# Designing a minibinder against a DUF1842 protein

The target is a DUF1842 domain-containing protein from Chitinophaga.

Target sequence: MLKTVHIEAPAHNGLFAVQMDIGVNQPGAPVLHISLSVCPDTRQLTGTGQLLANTRSHSFGITYLKGYCFSMPVTAAVEFPNVLIIMGVPYLAPRFSNAVPQPNMEIFLELDNAWKSGFCTYKYESDCAWYTVARVPAGFMEPRMLASVV

Starting binder: MFKFKFSVDVEAVDNIQEQLSLVVQEFQEKLDELIDEGEADEDDKREFREQFFEFVYELLRDDMERDWLQ

Here is the predicted structure of the unmutated complex.
């Protein structure tokens, strides 16, 4: 039996880190990279996300993430018992405004028992329009699939 | 068409996930019973999931707004 229990845990609070790539392994397909810190006691998570548009040099800005995880079937997929529901807000470099940042990303992530791989559906706002990426793989993606294509 | 109403005690921060888990469990069990009786179908389960996710996202939105205003 192999379990991932310590990827990046602070010494005293039991937090663990999850880093993964979300998307299909094809040139030109969007890839969402997430880095999460998960608190196992409260089942809360925080982190960052970055959406990469592989066919262009543009990238989505860094998004702050906050969410909850559930260890139960929200869907019928018992192979992915860890369900994460995540909201993202844009990182706005000038945060001197009193305006509350509006959410620009919603992430639904299903992970295996080891928190290493699964499937994800997410929505994001770009150029005043929302786009949905439906049920794509989540896990480790080889670096050459993340590079810009020339 | 079913309209689902969700409620959690946000003052009990350490057990919000437990409250949400109970909601999912209770509603899914009830929907499965209704489907067996012919009173609901898989579209009703999809509607539940959509309304539940929206509720969770509302909780997250309120939480992030509170953090920003502090």
């Amino acid at each position: 039996m192999l379990k991932t229990v310590h990827i990046e845990a602070p010494a005293h609070n039991g937090l663990f880190a999850v880093q993964m790539d979300i998307g299909v392994n094809q040139p030109g397909a969007p890839v969402l990279h997430i880095s999460l810190s998960v608190c196992p006691d409260t089942r809360q998570l925080t982190g960052t996300g970055q959406l990469l548009a592989n066919t262009r040099s543009h990238s989505f800005g860094i998004t702050y993430l906050k969410g909850y995880c559930f260890s139960m079937p929200v869907t019928a997929a018992v192979e992915f018992p860890n369900v994460l529901i995540i909201m993202g807000v844009p990182y706005l470099a000038p945060r001197f405004s009193n305006a509350v940042p509006q959410p620009n990303m919603e992430i639904f992530l299903e992970l295996d028992n080891a928190w290493k791989s699964g499937f994800c559906t997410y929505k994001y706002e770009s150029d005043c329009a929302w786009y949905t990426v439906a049920r794509v793989p989540a896990g480790f993606m080889e670096p050459r699939m993340l590079a810009s294509v020339v | 068409m079913f309209k689902f109403k969700f409620s959690v005690d946000v003052e009990a921060v350490d057990n919000i996930q437990e409250q949400l888990s109970l909601v999912v469990q209770e509603f899914q069990e009830k929907l499965d019973e209704l489907i067996d009786e012919g009173e609901a179908d898989e579209d009703d389960k999809r509607e539940f999931r959509e309304q539940f996710f929206e509720f969770v996202y509302e909780l997250l939105r309120d939480d992030m707004e509170r953090d920003w205003l502090q």

All structures and outcomes here are computed, and none has been tested by experiment.

## The first helix and the interface near target Tyr68

The first mutant is V24F, replacing a valine in the binder's first helix that rests against target Met72. The modelled interface deteriorates, with no reliable binding pose. The ring may be too bulky for this spot.

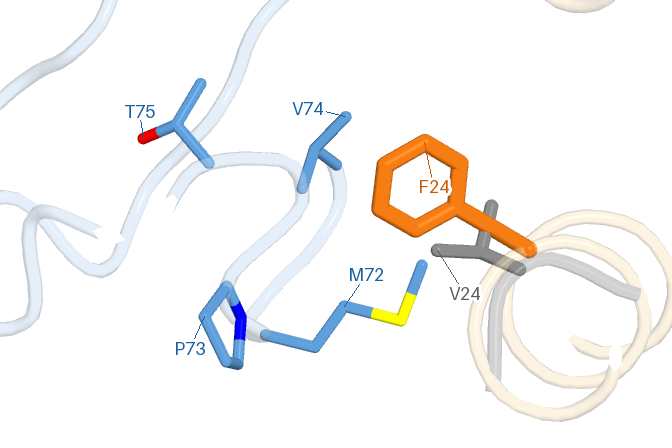
V24F overlaid on the earlier pose near target Met72 and Pro73, with the old side chain gray, the new orange and target residues blue. Throughout, dashed lines are the polar contacts of just the one model drawn; the discussion ignores those that don't recur across predictions.

In I16P+E65R, the binder's Ile16 starts against target Tyr68, and its second-helix Glu65 against target Val100. Predicted binding is about unchanged, and neither replacement is kept. The binder shifts, Pro16 has no stable partner, and Arg65 meets target Met87. Gains and losses may cancel.

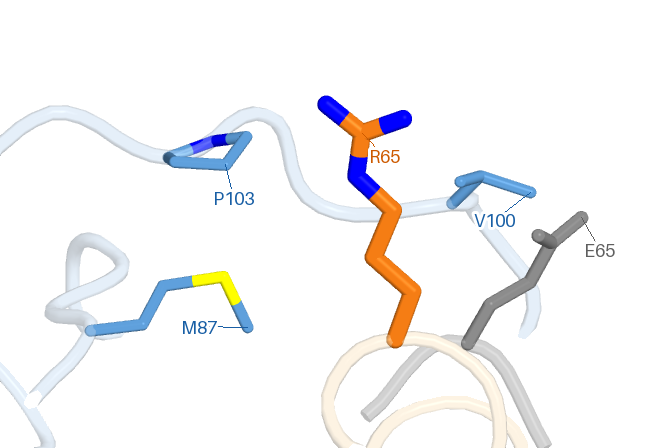
E65R with target Met87, Val100 and Pro103.

V24D+F53V+L60D alters three hydrophobic binder residues: Val24 by target Met72, Phe53 on Ile85 and Phe108, and Leu60 against Lys66 through Tyr68, Ile86 and Met87. It is a poorer predicted binder, without a credible pose. Burying carboxylates and removing a ring could both be costly.

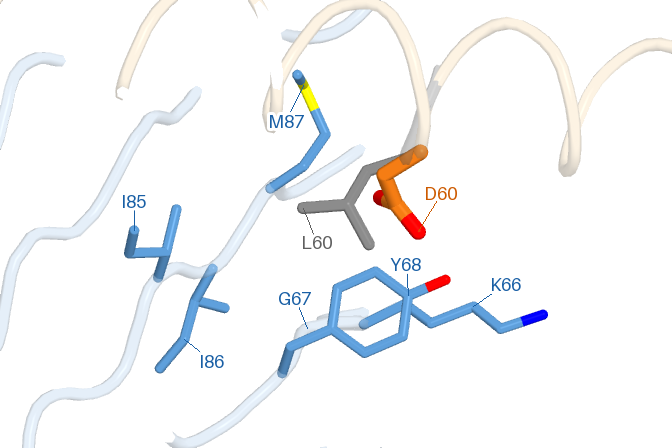
L60D overlaid on the earlier pose near target Tyr68, Ile86 and Met87.

L60N changes only that second-helix leucine. The mutant is inferior by the score and has no dependable pose. Asparagine is similar in size, so its polar amide probably suits this largely nonpolar patch poorly.

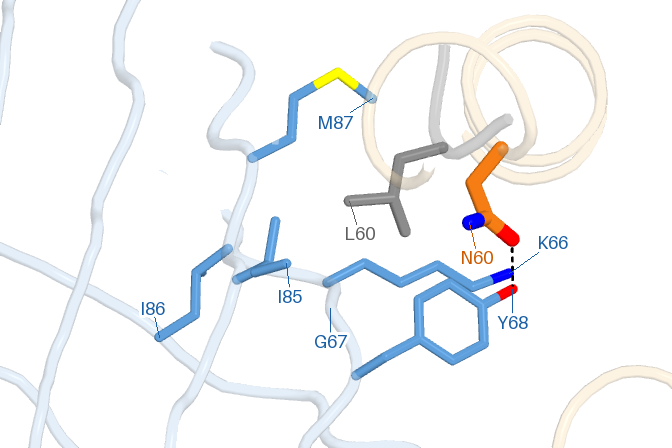
L60N with target Tyr68, Ile86 and Met87.

L20I moves the branch point of a first-helix side chain lying on target Phe70. Predicted binding is improved, making this the best design so far. Ile20 still touches Phe70, but the binder shifts: its Gln17 hydrogen-bonds to the target's Thr42 backbone, its Phe27 reaches Met72 and its Phe53 reaches Val83. The new shape may seat the helices better, despite some lost contacts at binder Val56 and Leu60.

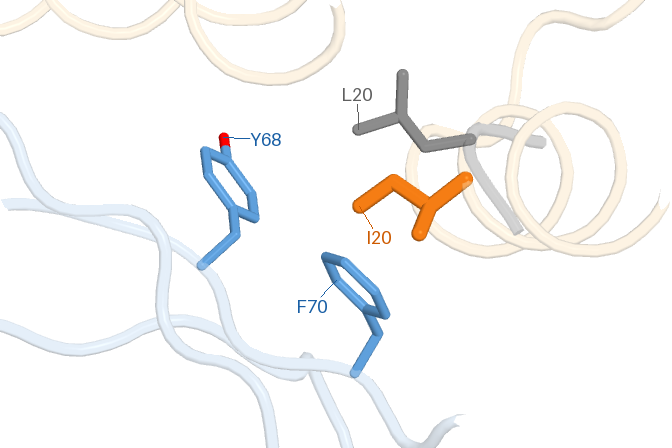
L20I with target Tyr68 and Phe70.

## The central strands and their edges

Next, on the L20I background, comes F53Y+W68S. Binder Phe53 covers target Val83, Ile85, Phe108 and Glu110, while Trp68, in the binder's terminal loop, touches target Tyr64, Lys66, Met87 and Val89. The modelled interface is about as good as before, and the pair is not retained. Tyr53 adds a hydrogen bond to Glu110, whereas Ser68 only grazes target Val100. One effect may offset the other.

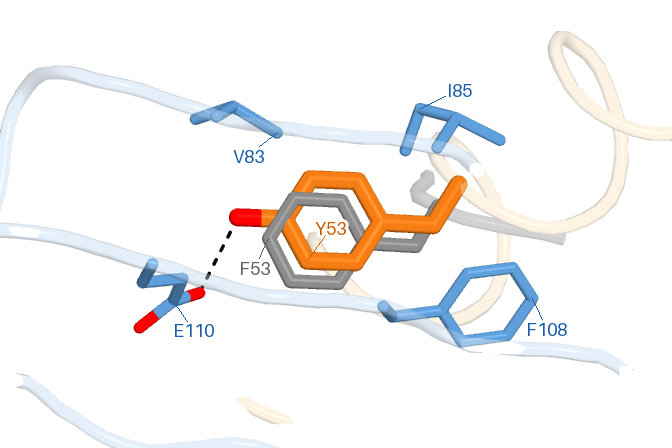
F53Y with target Val83, Ile85, Phe108 and Glu110.

Q17G+L60M replaces the binder glutamine bonded to the target's Thr42 backbone and the leucine now resting on target Tyr68. Predicted binding is reduced, and no convincing pose emerges. Glycine removes the bonding side chain and tends to loosen helices, though methionine may share the blame.

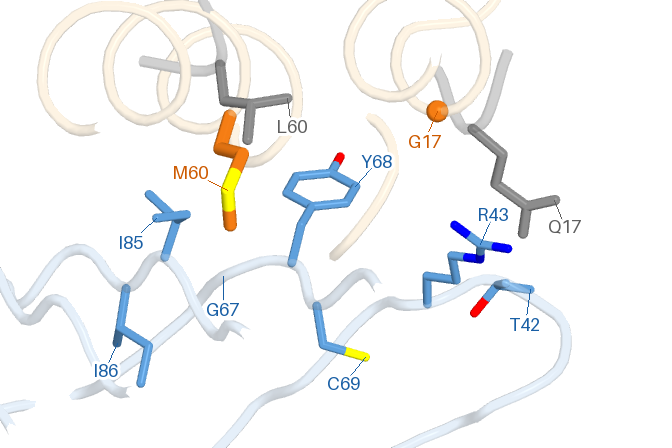
L60M and Q17G overlaid on the earlier pose near target Thr42, Arg43 and Tyr68.

L60M alone isolates the replacement beside target Tyr68. This mutant is a poorer predicted binder. Met60 spreads onto target Gly67, Ile85, Ile86 and Met87, but the pose moves, separating binder Phe53 from Val83 and Glu110, and binder Tyr57 from Phe108. Extra local contact seems to come at the expense of aromatic packing.

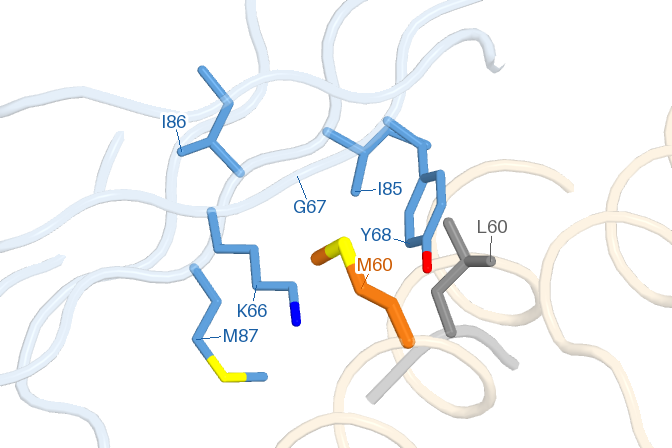
L60M with target Tyr68, Ile85, Ile86 and Met87.

F53Y+D63S changes the binder ring on target Ile85 and Phe108, plus an aspartate hydrogen-bonded to target Tyr68. The modelled interface deteriorates and the pose becomes uncertain. Tyr53 was tolerated alongside Ser68, so losing the aspartate's bond is a plausible, unproven cause.

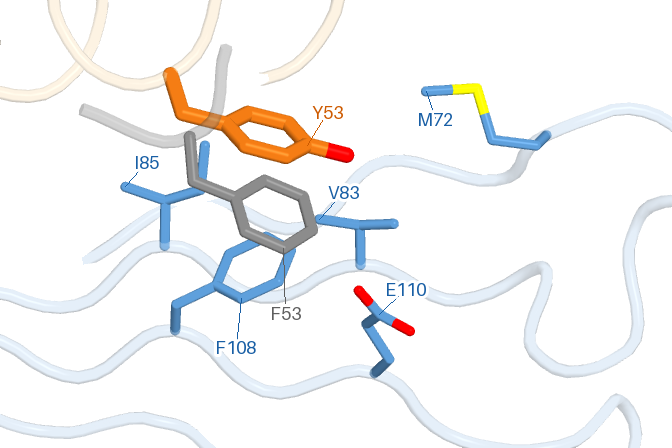
F53Y with target Met72, Ile85, Phe108 and Glu110.

I16W enlarges the first-helix residue touching target Tyr68. The result is inferior by the score, with no trustworthy pose. The indole may simply lack room.

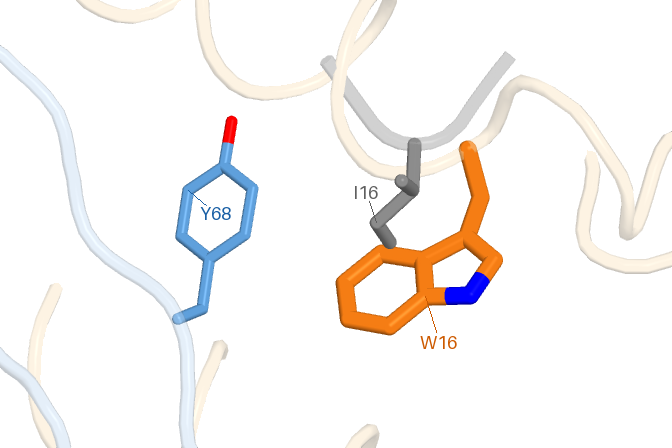
I16W beside target Tyr68.

R49Y+R61Q+D63N removes three charges from the binder's second helix. Arg49 forms a salt bridge with target Glu110, Arg61 leans on Met87, and Asp63 bonds to Tyr68. Predicted binding is greatly reduced, leaving no reliable pose. The lost salt bridge is one suspect, but the effects cannot be separated.

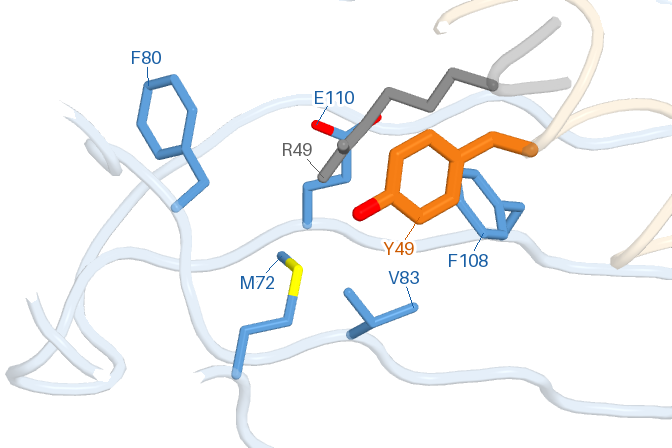
R49Y with target Phe80, Val83, Phe108 and Glu110.

Y57R replaces a second-helix ring lying across target Ile85, Met87, Glu106 and Phe108. The modelled interface deteriorates. In a shifted pose, Arg57 pairs with Glu106 but sits near the like-charged target Lys123, which loses its salt bridge to binder Glu54. An ion pair apparently cannot substitute for the ring's packing.

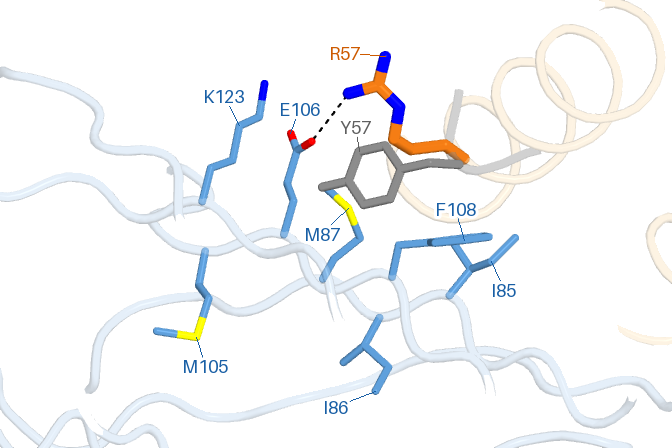
Y57R with target Ile85, Met87, Glu106 and Lys123.

In V56W+D67W+W68A, binder Val56 starts on target Phe70, Asp67 is salt-bridged to Lys66, and Trp68 covers the patch around Met87 and Val89. This is a much poorer predicted binder, lacking a credible pose. Since shrinking Trp68 was tolerated alongside F53Y, crowding by the new tryptophans or the lost salt bridge may matter more.

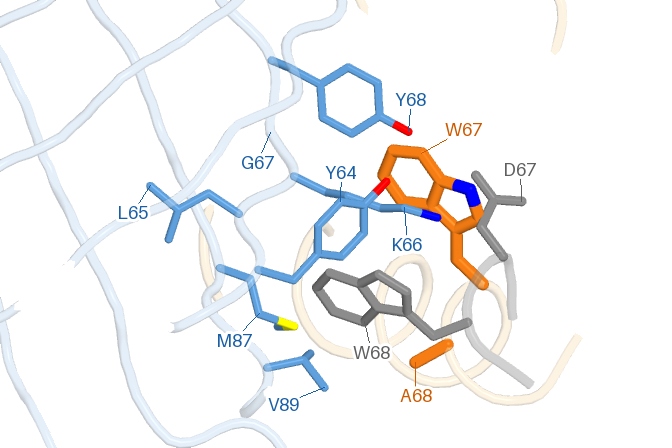
W68A and D67W with target Tyr64, Lys66, Met87 and Val89.

## Around target Glu110 and Phe108

R49E reverses the charge of the binder residue paired with target Glu110. Predicted binding is sharply reduced, and no dependable pose is found. An attraction has probably become a repulsion between carboxylates.

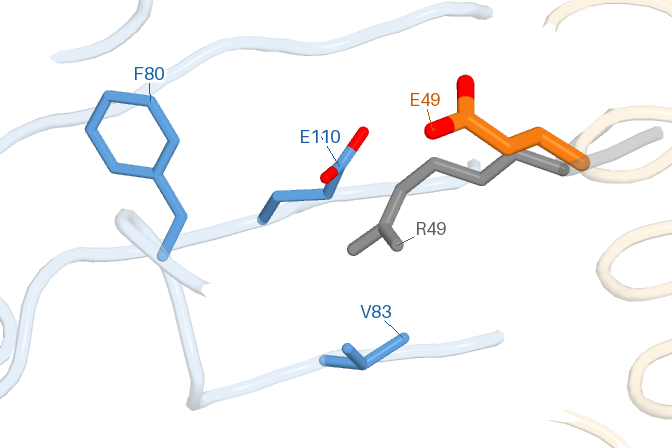
R49E overlaid on the earlier pose near target Phe80, Val83 and Glu110.

Q28R+R49S changes the same arginine, together with a first-helix glutamine that touches target Pro73. The modelled interface improves greatly, and this becomes the best design so far. Ser49 has no steady contact, but Arg28 takes over the Glu110 salt bridge and hydrogen-bonds to the target's Phe80 backbone. The binder shifts, bringing its Ile20 onto target Tyr68 and Ile85. Glu110 seems to want a positive partner, which either helix can supply, although neither replacement is tested alone.

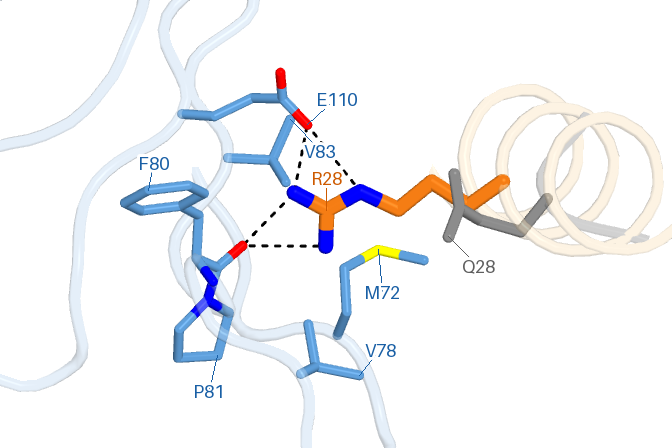
Q28R, with the old binder overlaid on the new pose, near target Val78, Phe80 and Glu110.

S21L+E29D+Y57F builds on that design. Binder Ser21 touches target Phe70, and Glu29 has no stable partner. Tyr57 lies on target Ile85, Met87 and Glu106, hydrogen-bonding to the backbone of Ile86, Ile107 and Phe108. The mutant is superior by the score, and all three replacements carry forward. Leu21 stays on Phe70, Asp29 remains unengaged, and Phe57 packs against Ile85 through Met87, Glu106 and Ile107. Better nonpolar packing may outweigh the lost hydrogen bonds, but no single replacement can be credited.

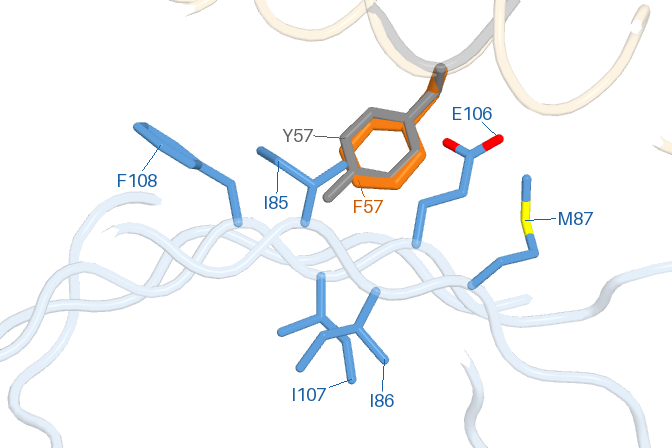
Y57F with target Ile85, Ile86, Met87, Glu106, Ile107 and Phe108.

F53M+M64R replaces binder Phe53, now on target Glu106, Phe108 and Thr121 through Lys123, and binder Met64, on target Met87. Predicted binding is reduced. Met53 keeps much of the ring's neighborhood, while Arg64 trades Met87 for Pro103 and a hydrogen bond to the target's Pro101 backbone. Binder Ile20 and Val24 both leave target Ile85, so looser central packing may be responsible.

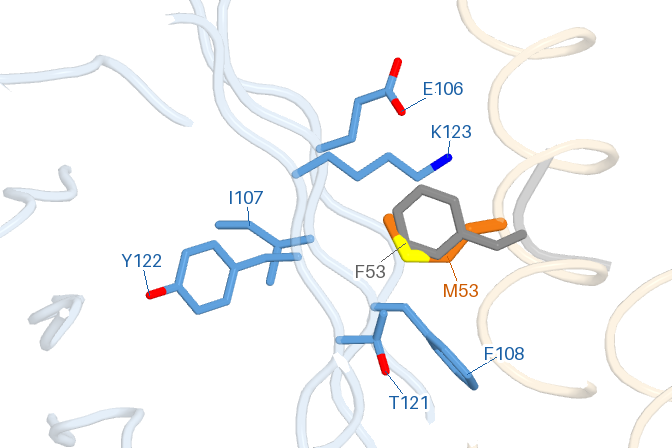
F53M with target Glu106, Phe108, Tyr122 and Lys123.

V24F+F27Y+L60M alters binder Val24 on target Met72, Val83 and Ile85, Phe27 on Phe108, and Leu60 on Tyr68 and Met87. The modelled interface deteriorates severely. Phe24 loses Ile85, which Met60 picks up, and Tyr27 has no steady contact. Binder Arg28 loses both its salt bridge and its backbone hydrogen bond. Added bulk plausibly displaces the first helix, and V24F and L60M have each already fared poorly alone.

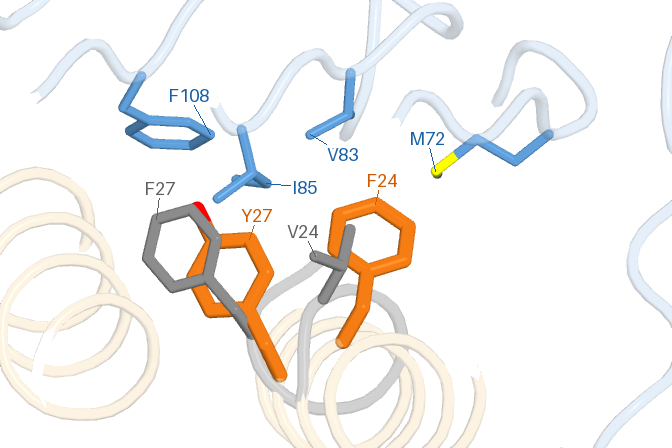
V24F and F27Y with target Met72, Val83, Ile85 and Phe108.

## What the target wants from a binder

The best design overall is L20I+S21L+Q28R+E29D+R49S+Y57F, a far better predicted binder than the start, with a confidently modelled interface.

Final binder: MFKFKFSVDVEAVDNIQEQILLVVQEFRDKLDELIDEGEADEDDKREFSEQFFEFVFELLRDDMERDWLQ

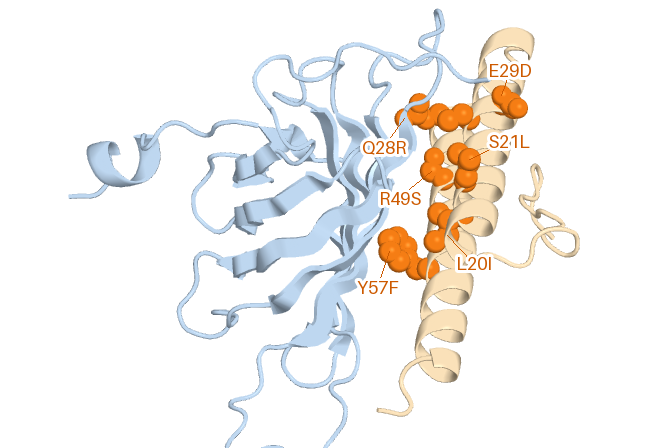
The final complex, with the target pale blue, the binder pale orange and side chains that differ from the start as orange spheres.

The predictions favor closely fitted hydrophobic side chains across the target's strands. On the binder's first helix, Ile20 and Leu21 cover target Phe70, while compact Val24 fits against Met72, Val83 and Ile85. Binder Phe27, Phe52 and Phe53 surround target Phe108, and Phe57 lies across Ile85 through Met87. At binder position 60, beside target Tyr68 and Met87, leucine outperforms both asparagine and methionine.

Around this core, the models favor a few well-placed polar groups. Chief among them is an arginine for target Glu110, supplied by binder Arg28, which also bonds to the Phe80 backbone. Binder Gln17 bonds to the target's Thr42 backbone, and binder Arg61 pairs with target Glu106.

The predictions argue against large rings at binder positions 16 and 24, a polar residue at 60, arginine in place of the ring at 57, and negative charge facing target Glu110. An added contact appears to be worth little when it disturbs the packing elsewhere.